The target is the bacterial glutathione-dependent formaldehyde-activating enzyme.

Target sequence: MSSNNNTKKQTGTCLCGQANFEIEGNFDLFLFCHCTYCQKDTGSIHGANLISNTAKLNWLSGEEKTQIYNLEGTRHTKCFCQVCGSALPYMYDEKTLVVPAGSIDFEPPIAPTAHIFYKSRAKWEDALAETKKFNKFPTGQGE

Starting minibinder: QIQFTEEDKKFIREMLADENYKKKMKRIVKKLLKKHKGNKEIRKEAEELLKKLDEDDDGDQAFDMIILVKFMRIVKLAKQ

Modelled complex:
């Protein structure tokens, strides 16, 4: 509803709002990785990443609040806001951009491509489909 | 263009279903490199990917995601 309605904005933020970015270009893959490194990295069942070999990452603010971590002895890398811990985009190499899907403020422009390392998934992941869902926090008050 | 089509994504999923997908990917890239040896862009991209595929990498899923993107770029360049 802004004055730039004809220009699609691909922006994202960290939880605390101090790191803000823009992605210029297209994404190639949308992957869900269930490996144990991604489980520990996210504290959840999988990582969820948009991958591009051509898109450009532009920091709008707060780039100085970001930090890159590499797990010693591996190639596992993450970028995060050092204030709030939120996962943030990073360049894996000179061309390849990795964007955590949870960091974006727009609908991913491509559908999920694949689950990877699915054999390594946490056992409790399989129970989630049958777990009761509530629209908000459940109440016990005569509903 | 570099946006993957639904056919490209189907090919990626079929490739990933093979537990030896890195070997299959390497074979395809070597074949494309030989067929397109006069194309500097294909040669550069294929040689870089072949080097990454030879690296020993235990459980780094970010690495695997990246080789898929690079692989498909080479395949699409070869179709031009």

All structures and binding outcomes here were computed, and none was measured in an experiment.

The first trial made three edits to the binder: Asp56→Thr, Gln61→Leu and Lys70→Met. In a loop, Asp56 grazed target Arg75 and Gln61 packed against target Cys33, Cys35 and Phe117, while Lys70 in helix 4 formed a salt bridge with target Asp93. Relative to the starting design, the set was predicted to be detrimental to binding. No reliable pose emerged. Methionine cannot form a salt bridge, which may have mattered, but any of the edits could have been responsible.

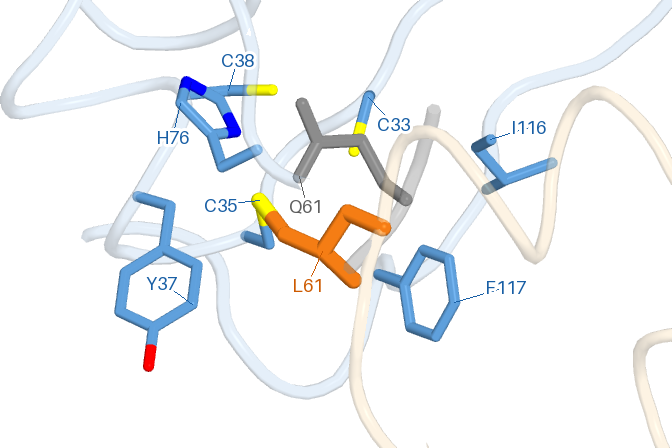
Gln61→Leu near target Cys33, Cys35 and Phe117, with the old side chain gray, the new one orange and target residues blue. Each close-up shows one of several predicted models, with close polar atoms joined by dashes; the description keeps to bonds found in a majority of the models.

Trial 2 tried Phe4→Tyr and Leu68→Phe. Phe4, in the binder's N-terminal loop, rested on target Asp28 and Leu29, and Leu68 in helix 4 brushed target Leu29 and Leu31. In predicted binding, this was a step backward from the starting design. The model could not place the binder with confidence. Both edits added bulk near target Leu29, where room may have been limited.

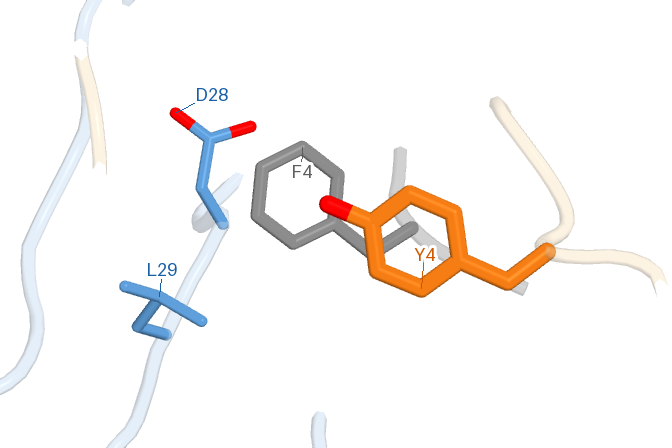
Phe4→Tyr beside target Asp28 and Leu29, with the variant laid onto the earlier pose.

Trial 3 combined Gln3→Met, Lys9→Phe and Phe63→Leu. Gln3 lay at the fringe of target Asn26 and Asp28, Lys9 in helix 1 leaned on target Thr113, and the loop residue Phe63 lay against target Arg75. With these in place, the binder was predicted to underperform the starting design. Its pose was uncertain, though stripping polar groups from near target Asp28 was one plausible cost.

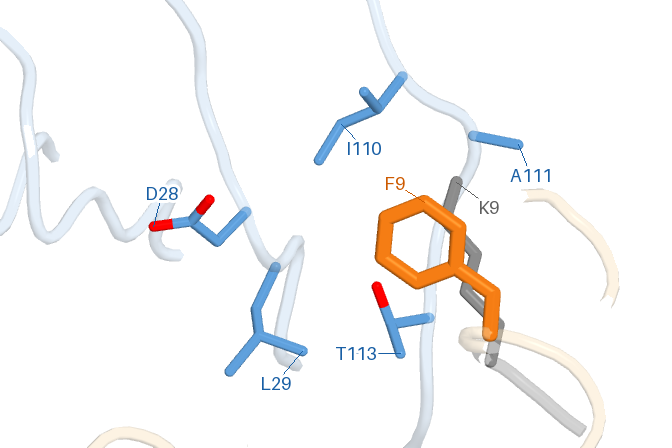
Lys9→Phe near target Asp28, Ile110 and Thr113.

Trial 4 made Lys9→Arg and Phe63→Tyr, again at the binder's contacts with target Thr113 and Arg75. The pair greatly strengthened predicted binding, and this design became the current lead. Arg9 hydrogen-bonded to the backbone of target Asp28 and packed on target Ile110 and Thr113. Tyr63 kept the contact with target Arg75, and binder Gln3 gained a hydrogen bond to target Asn26. Arginine's long reach and several hydrogen-bond donors probably helped it span two stretches of the target, although the edits were not separated.

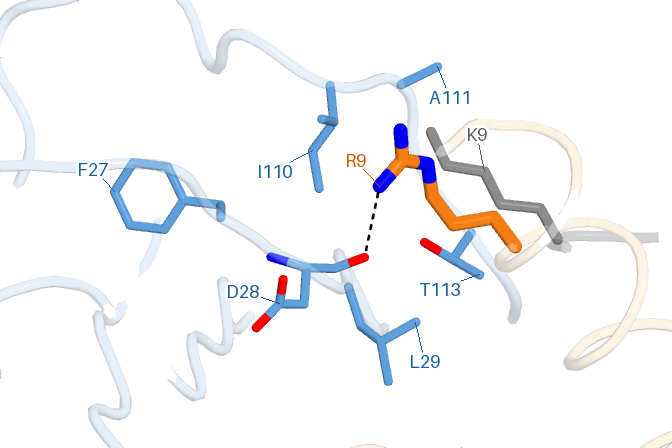
Lys9→Arg among target Asp28, Ile110 and Thr113.

Trial 5 introduced Ala62→Thr and Arg73→Asp. The loop residue Ala62 had no consistent contact, and Arg73 in helix 4 sat near the like charge of target Lys95. The edits were judged likely to harm binding relative to the current lead. Thr62 reached target Tyr92 and Asp73 hydrogen-bonded to target Asn53. Those contacts looked favorable and did not explain the loss.

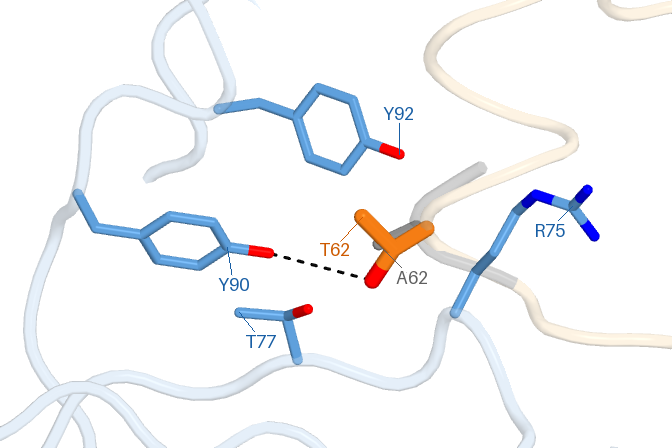
Ala62→Thr near target Arg75 and Tyr92.

Trial 6 paired Ile12→Ala with Asp58→Glu. Ile12 in helix 1 only skimmed target Leu29, and the loop residue Asp58 had no steady partner. Computed binding fell back from the current lead. Neither position's contacts changed much, but binder Phe4 lost target Leu29, binder Glu55 lost its salt bridge to target Arg75, and binder Val69 left target Asn53. Binder Leu68 did gain target Leu29. The larger side chain at 12 may have been supporting its neighbors.

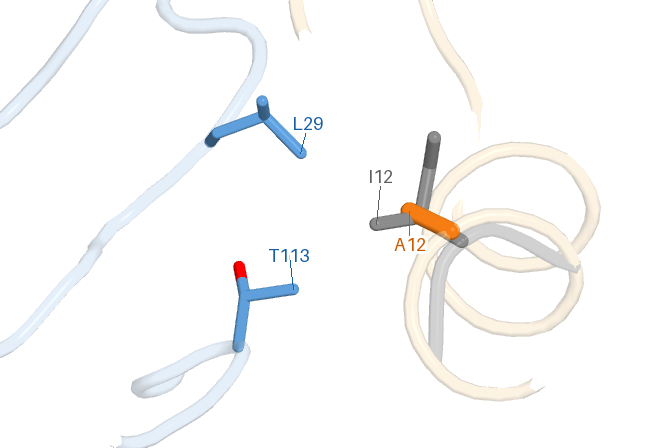
Ile12→Ala near target Leu29 and Thr113.

Trial 7 made Phe4→Met and Arg9→Lys. Phe4 covered target Asp28 and Leu29, while Arg9 linked the target's Asp28 backbone to its Ile110 and Thr113. The resulting binder was predicted to underperform the current lead by a wide margin. It had no dependable pose. Losing both a rigid ring and arginine's hydrogen-bonding group plausibly loosened the hold around target Asp28.

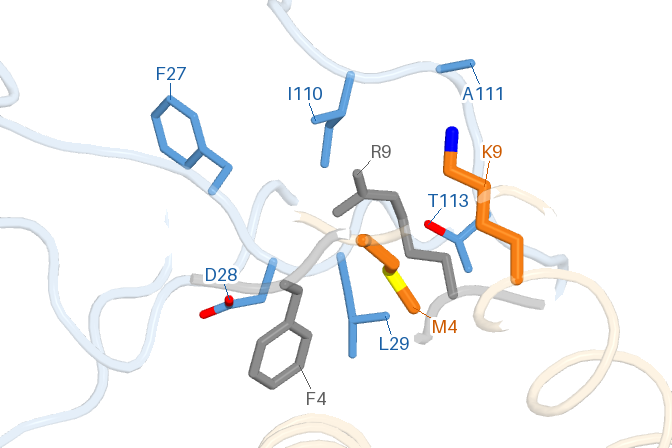
Arg9→Lys and Phe4→Met around target Asp28, Leu29 and Thr113.

Trial 8 brought together Lys52→Met, Asp56→Glu and Tyr63→Gly. Lys52 in helix 3 had no stable contact in the current lead, Asp56 grazed target Arg75, and Tyr63 packed against that arginine. The edits strengthened predicted binding, and all three were carried forward. Met52 lightly touched target Arg75 and Tyr92, Glu56 made no lasting contact, and Gly63 only brushed target Arg75. Binder Asp64 gained a salt bridge to that arginine and binder Asp60 a hydrogen bond to target Ser120, though binder Lys22 also approached the arginine's like charge. Removing the ring may have let the loop settle differently.

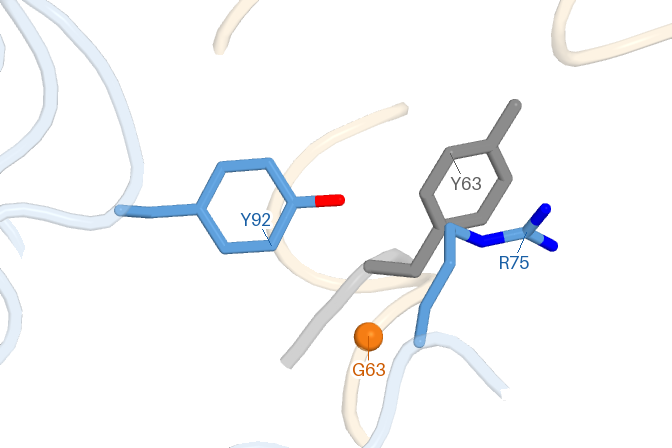
Tyr63→Gly near target Arg75 and Tyr92.

Trial 9 tested Leu16→Pro, Glu41→Arg and Ala62→Asn. Leu16 in helix 1 skimmed target Ala114 and Ile116, Glu41 in helix 3 formed a salt bridge with target Lys95, and Ala62 rested on target Cys33. Against the current lead, the set was expected to be highly detrimental to binding. The pose shifted, Pro16 and Arg41 made no steady contacts, and Asn62 hydrogen-bonded to target Thr36. Binder Gln3 and Phe4 lost hydrogen bonds to target Asn26 and Asp28. Proline tends to disrupt helices, and the charge reversal removed an attraction, so either could have contributed.

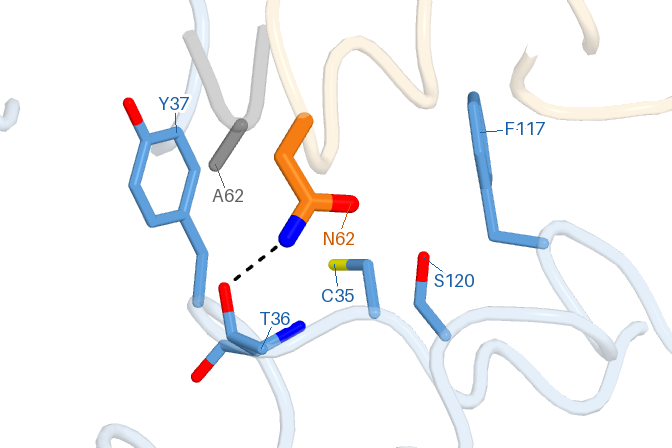
Ala62→Asn near target Cys35, Thr36 and Tyr37, with the old binder laid onto the new pose.

Trial 10 swapped isomers with Ile12→Leu and Leu68→Ile. Ile12 by then had no steady contact, and Leu68 only brushed target Leu29 and Leu31. In predicted binding, the pair improved on the current lead and replaced it. Leu12 packed on target Leu29 and Ile68 on target Ile116. Binder Met52 settled against target Arg75, binder Arg73 hydrogen-bonded to target Thr96, and two like-charge encounters disappeared. Different branching probably fitted the hydrophobic surface better without adding volume.

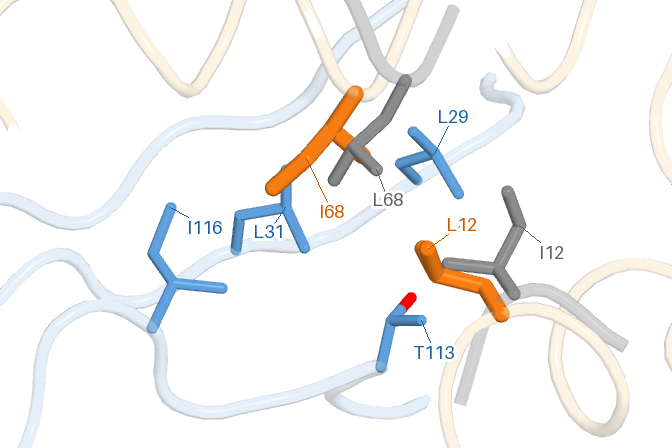
Leu68→Ile and Ile12→Leu near target Leu29, Leu31 and Ile116.

Trial 11 made Phe4→Gln, Leu16→Arg and Asp64→Gln. Besides packing on target Asp28 and Leu29, Phe4 hydrogen-bonded through its backbone to that aspartate. Leu16 skimmed target Ala114 and Ile116, and Asp64 in helix 4 lay on target Phe117. So edited, the binder was modelled to fall far short of the current lead. The pose moved: Gln4 hydrogen-bonded to target Thr113, Arg16 grazed target His115, and Gln64 stayed on target Phe117. Binder Arg9 lost target Asp28 and Thr113, suggesting that the N-terminal contacts depended on one another.

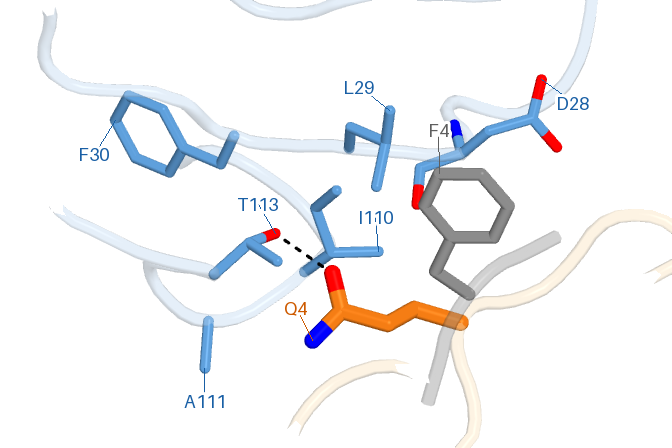
Phe4→Gln near target Asp28, Leu29 and Thr113, with the old binder laid onto the new pose.

Trial 12 shortened two side chains in helix 4 with Met65→Ser and Val69→Ala. Met65 packed against target Leu31, Asn49, Ile51 and Val98, and Val69 against target Ile51. The edits sharply weakened predicted binding. Both replacements made only glancing contacts, and binder Ile66 lost target Thr96. The small side chains probably left the mostly hydrophobic face of these target strands poorly covered.

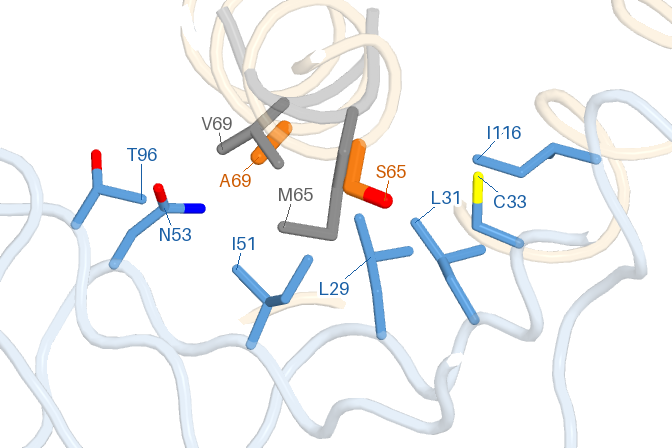
Met65→Ser and Val69→Ala facing target Leu31, Ile51 and Asn53.

Trial 13 altered the binder's N-terminus with Gln1→Asn, Ile2→Val and Gln3→Thr. Gln1 brushed target Thr54, Ile2 rested on target Asn53, and Gln3 hydrogen-bonded to target Asn26. The set was predicted to be about neutral for binding, and the current lead stayed. Asn1 and Val2 kept the old contacts, while Thr3 merely grazed target Asp28 and Thr54. The lost hydrogen bond apparently counted for little.

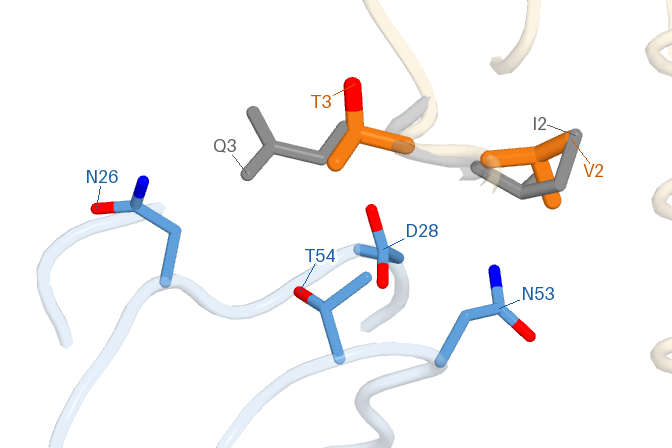
Ile2→Val and Gln3→Thr near target Asn26, Asp28, Asn53 and Thr54.

Trial 14 tried Ala62→Gly and Asp64→Met. Ala62 now sat against target Tyr37 and His76, and Asp64 against target Phe117. In computed binding, this was neither a clear gain nor a loss, and it was not adopted. Gly62 only skimmed target Arg75 and His76, whereas Met64 packed on target Ile116 and Phe117. Added hydrophobic contact at one position may have offset the loss at the other.

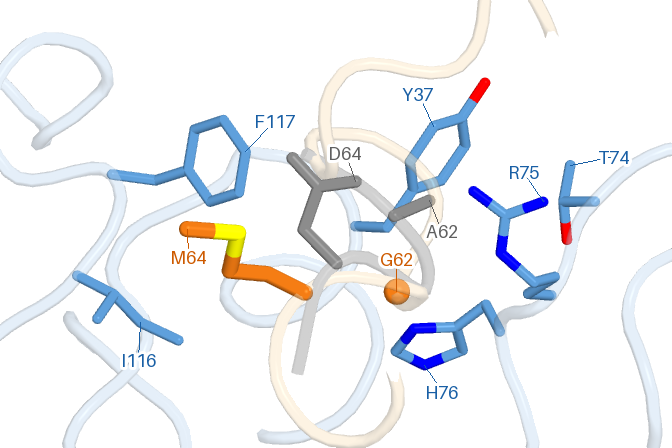
Ala62→Gly and Asp64→Met near target Tyr37, His76, Ile116 and Phe117.

Trial 15 combined Glu55→Asp, Asp60→Ala and Arg73→Tyr. Glu55 in helix 3 formed a salt bridge with target Arg75, and the loop residue Asp60 grazed target Tyr37. Arg73 hydrogen-bonded to target Asn53 and Thr96 and packed on target Asn53 and Lys95. With these edits, the binder was predicted to roughly match the current lead, which was retained. Asp55 lost the salt bridge, Ala60 still grazed target Tyr37, and Tyr73 kept the packing without the hydrogen bonds. New contacts, including binder Ile68 on target Phe117 and binder Lys70 with target Thr96, may have compensated.

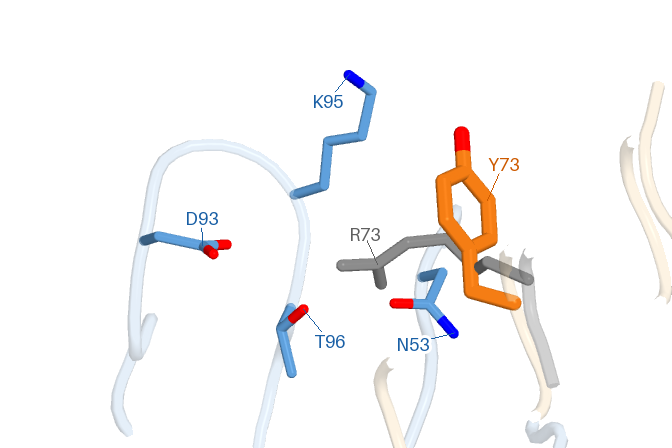
Arg73→Tyr near target Asn53, Lys95 and Thr96.

Trial 16 paired Phe4→Val with Met65→Ser. Phe4 held target Asp28 and Leu29, and Met65 spanned target Leu31, Asn49, Ile51 and Val98. The pair greatly weakened modelled binding. Val4 kept only its packing on target Asp28, and Ser65 scarcely reached target Leu31 and Ile116. Both designs containing Ser65 had fared much worse, which pointed to a need for hydrophobic bulk there, though each carried a second edit.

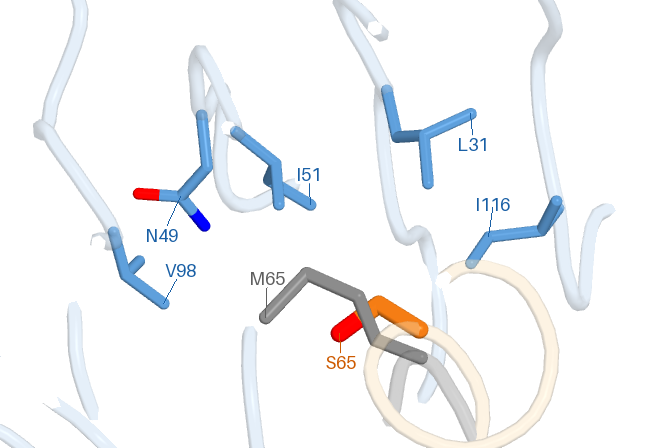
Met65→Ser facing target Leu31, Asn49, Ile51 and Val98.

Trial 17 made Gln61→Lys and Val69→Ala, at the binder's contacts with target Phe117 and Ile51 respectively. Relative to the current lead, these were predicted to be detrimental to binding. Lys61 only brushed target Cys35 and Phe117, and Ala69 traded its packing for a backbone hydrogen bond to target Asn53. Reduced packing was a likely cause. The drop was smaller than in trial 12, consistent with Ser65 having added to that loss.

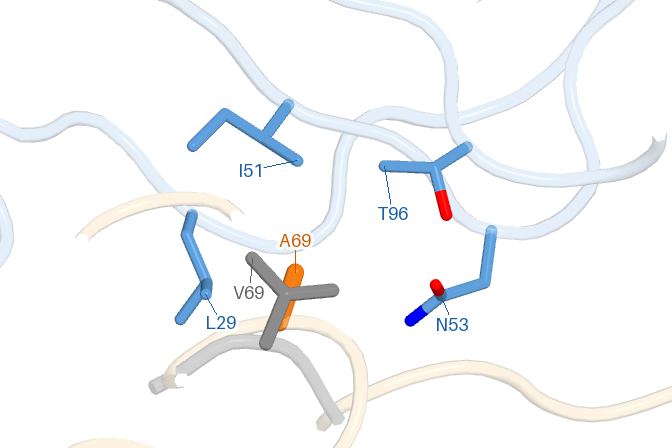
Val69→Ala near target Ile51 and Asn53.

Trial 18 introduced Arg13→Tyr and Gln61→Trp. Arg13 in helix 1 hydrogen-bonded to the backbone of target Thr113, and Gln61 lay on target Phe117. In predicted binding, this was a large step backward from the current lead. Tyr13 kept the hydrogen bond and added packing on target Thr113, and Trp61 stayed on target Phe117. Binder Leu12 lost target Leu29, but the contacts did not account for so large a drop.

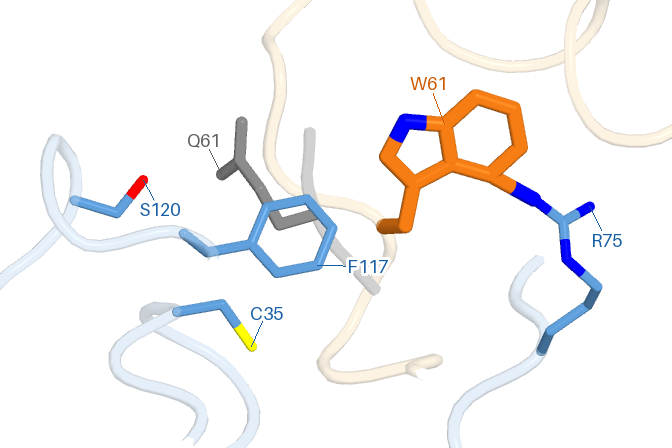
Gln61→Trp near target Cys35 and Phe117.

Trial 19 combined Phe4→Lys, Gln61→Ile and Asp64→Tyr. Phe4 gripped target Asp28 and Leu29, while Gln61 and Asp64 both rested on target Phe117. With these in place, the binder was predicted to greatly underperform the current lead. No trustworthy pose was found. Losing the ring at position 4 was a plausible cause, but crowding near target Phe117 could also have contributed.

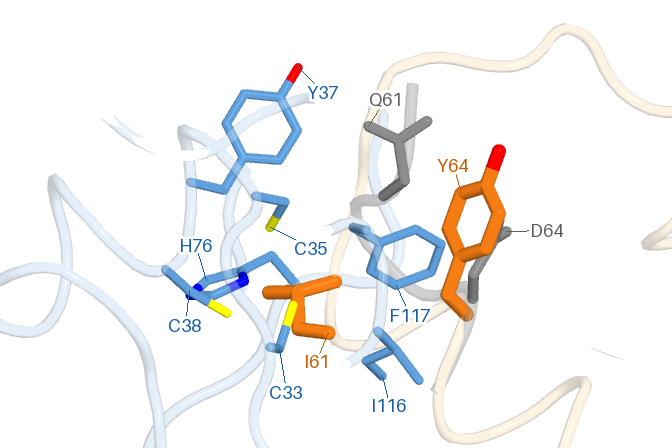
Gln61→Ile and Asp64→Tyr near target Cys35, Ile116 and Phe117, with the variant laid onto the earlier pose.

The best design was the one from trial 10, with a confidently modelled interface and far better predicted binding than the start. It carried Lys9→Arg, Ile12→Leu, Lys52→Met, Asp56→Glu, Phe63→Gly (by way of tyrosine) and Leu68→Ile.

Final sequence: QIQFTEEDRKFLREMLADENYKKKMKRIVKKLLKKHKGNKEIRKEAEELLKMLDEEDDGDQAGDMIIIVKFMRIVKLAKQ

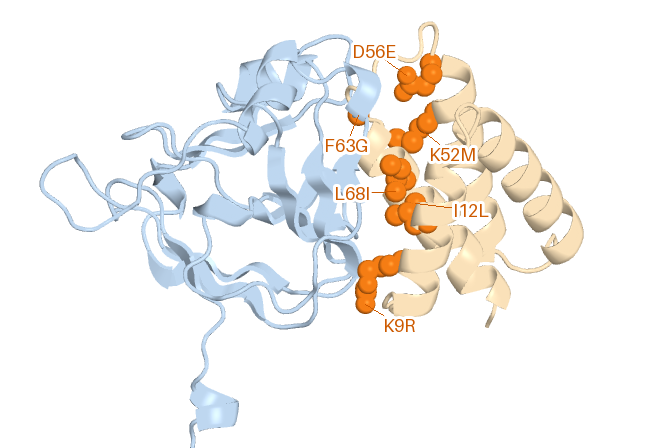
The final complex, with the target pale blue, the binder pale orange and side chains that differ from the start as orange spheres.

For this target, the predictions favor two main areas of contact, with the caution that no edit was tested alone. Around target Asp28, Leu29 and Thr113, they favor the binder's Phe4 ring, a leucine at 12, and arginines at 9 and 13 that hydrogen-bond to the target's backbone. Across target Leu31, Ile51, Val98 and Ile116, they favor well-fitted hydrophobic side chains from helix 4: Met65, Ile68 and Val69.

At the edges, the best model kept binder Gln61 on target Phe117, binder Met52 on target Arg75, and binder Glu41 and Glu45 paired with target Lys95. Binder position 63 needed no ring, and positions 1 to 3, 55, 60, 62, 64 and 73 tolerated some substitutions without a predicted gain. The predictions argue against replacing binder Phe4, Arg9 or Gln61, shrinking Met65 or Val69, and combining a proline in helix 1 with a positive charge facing target Lys95.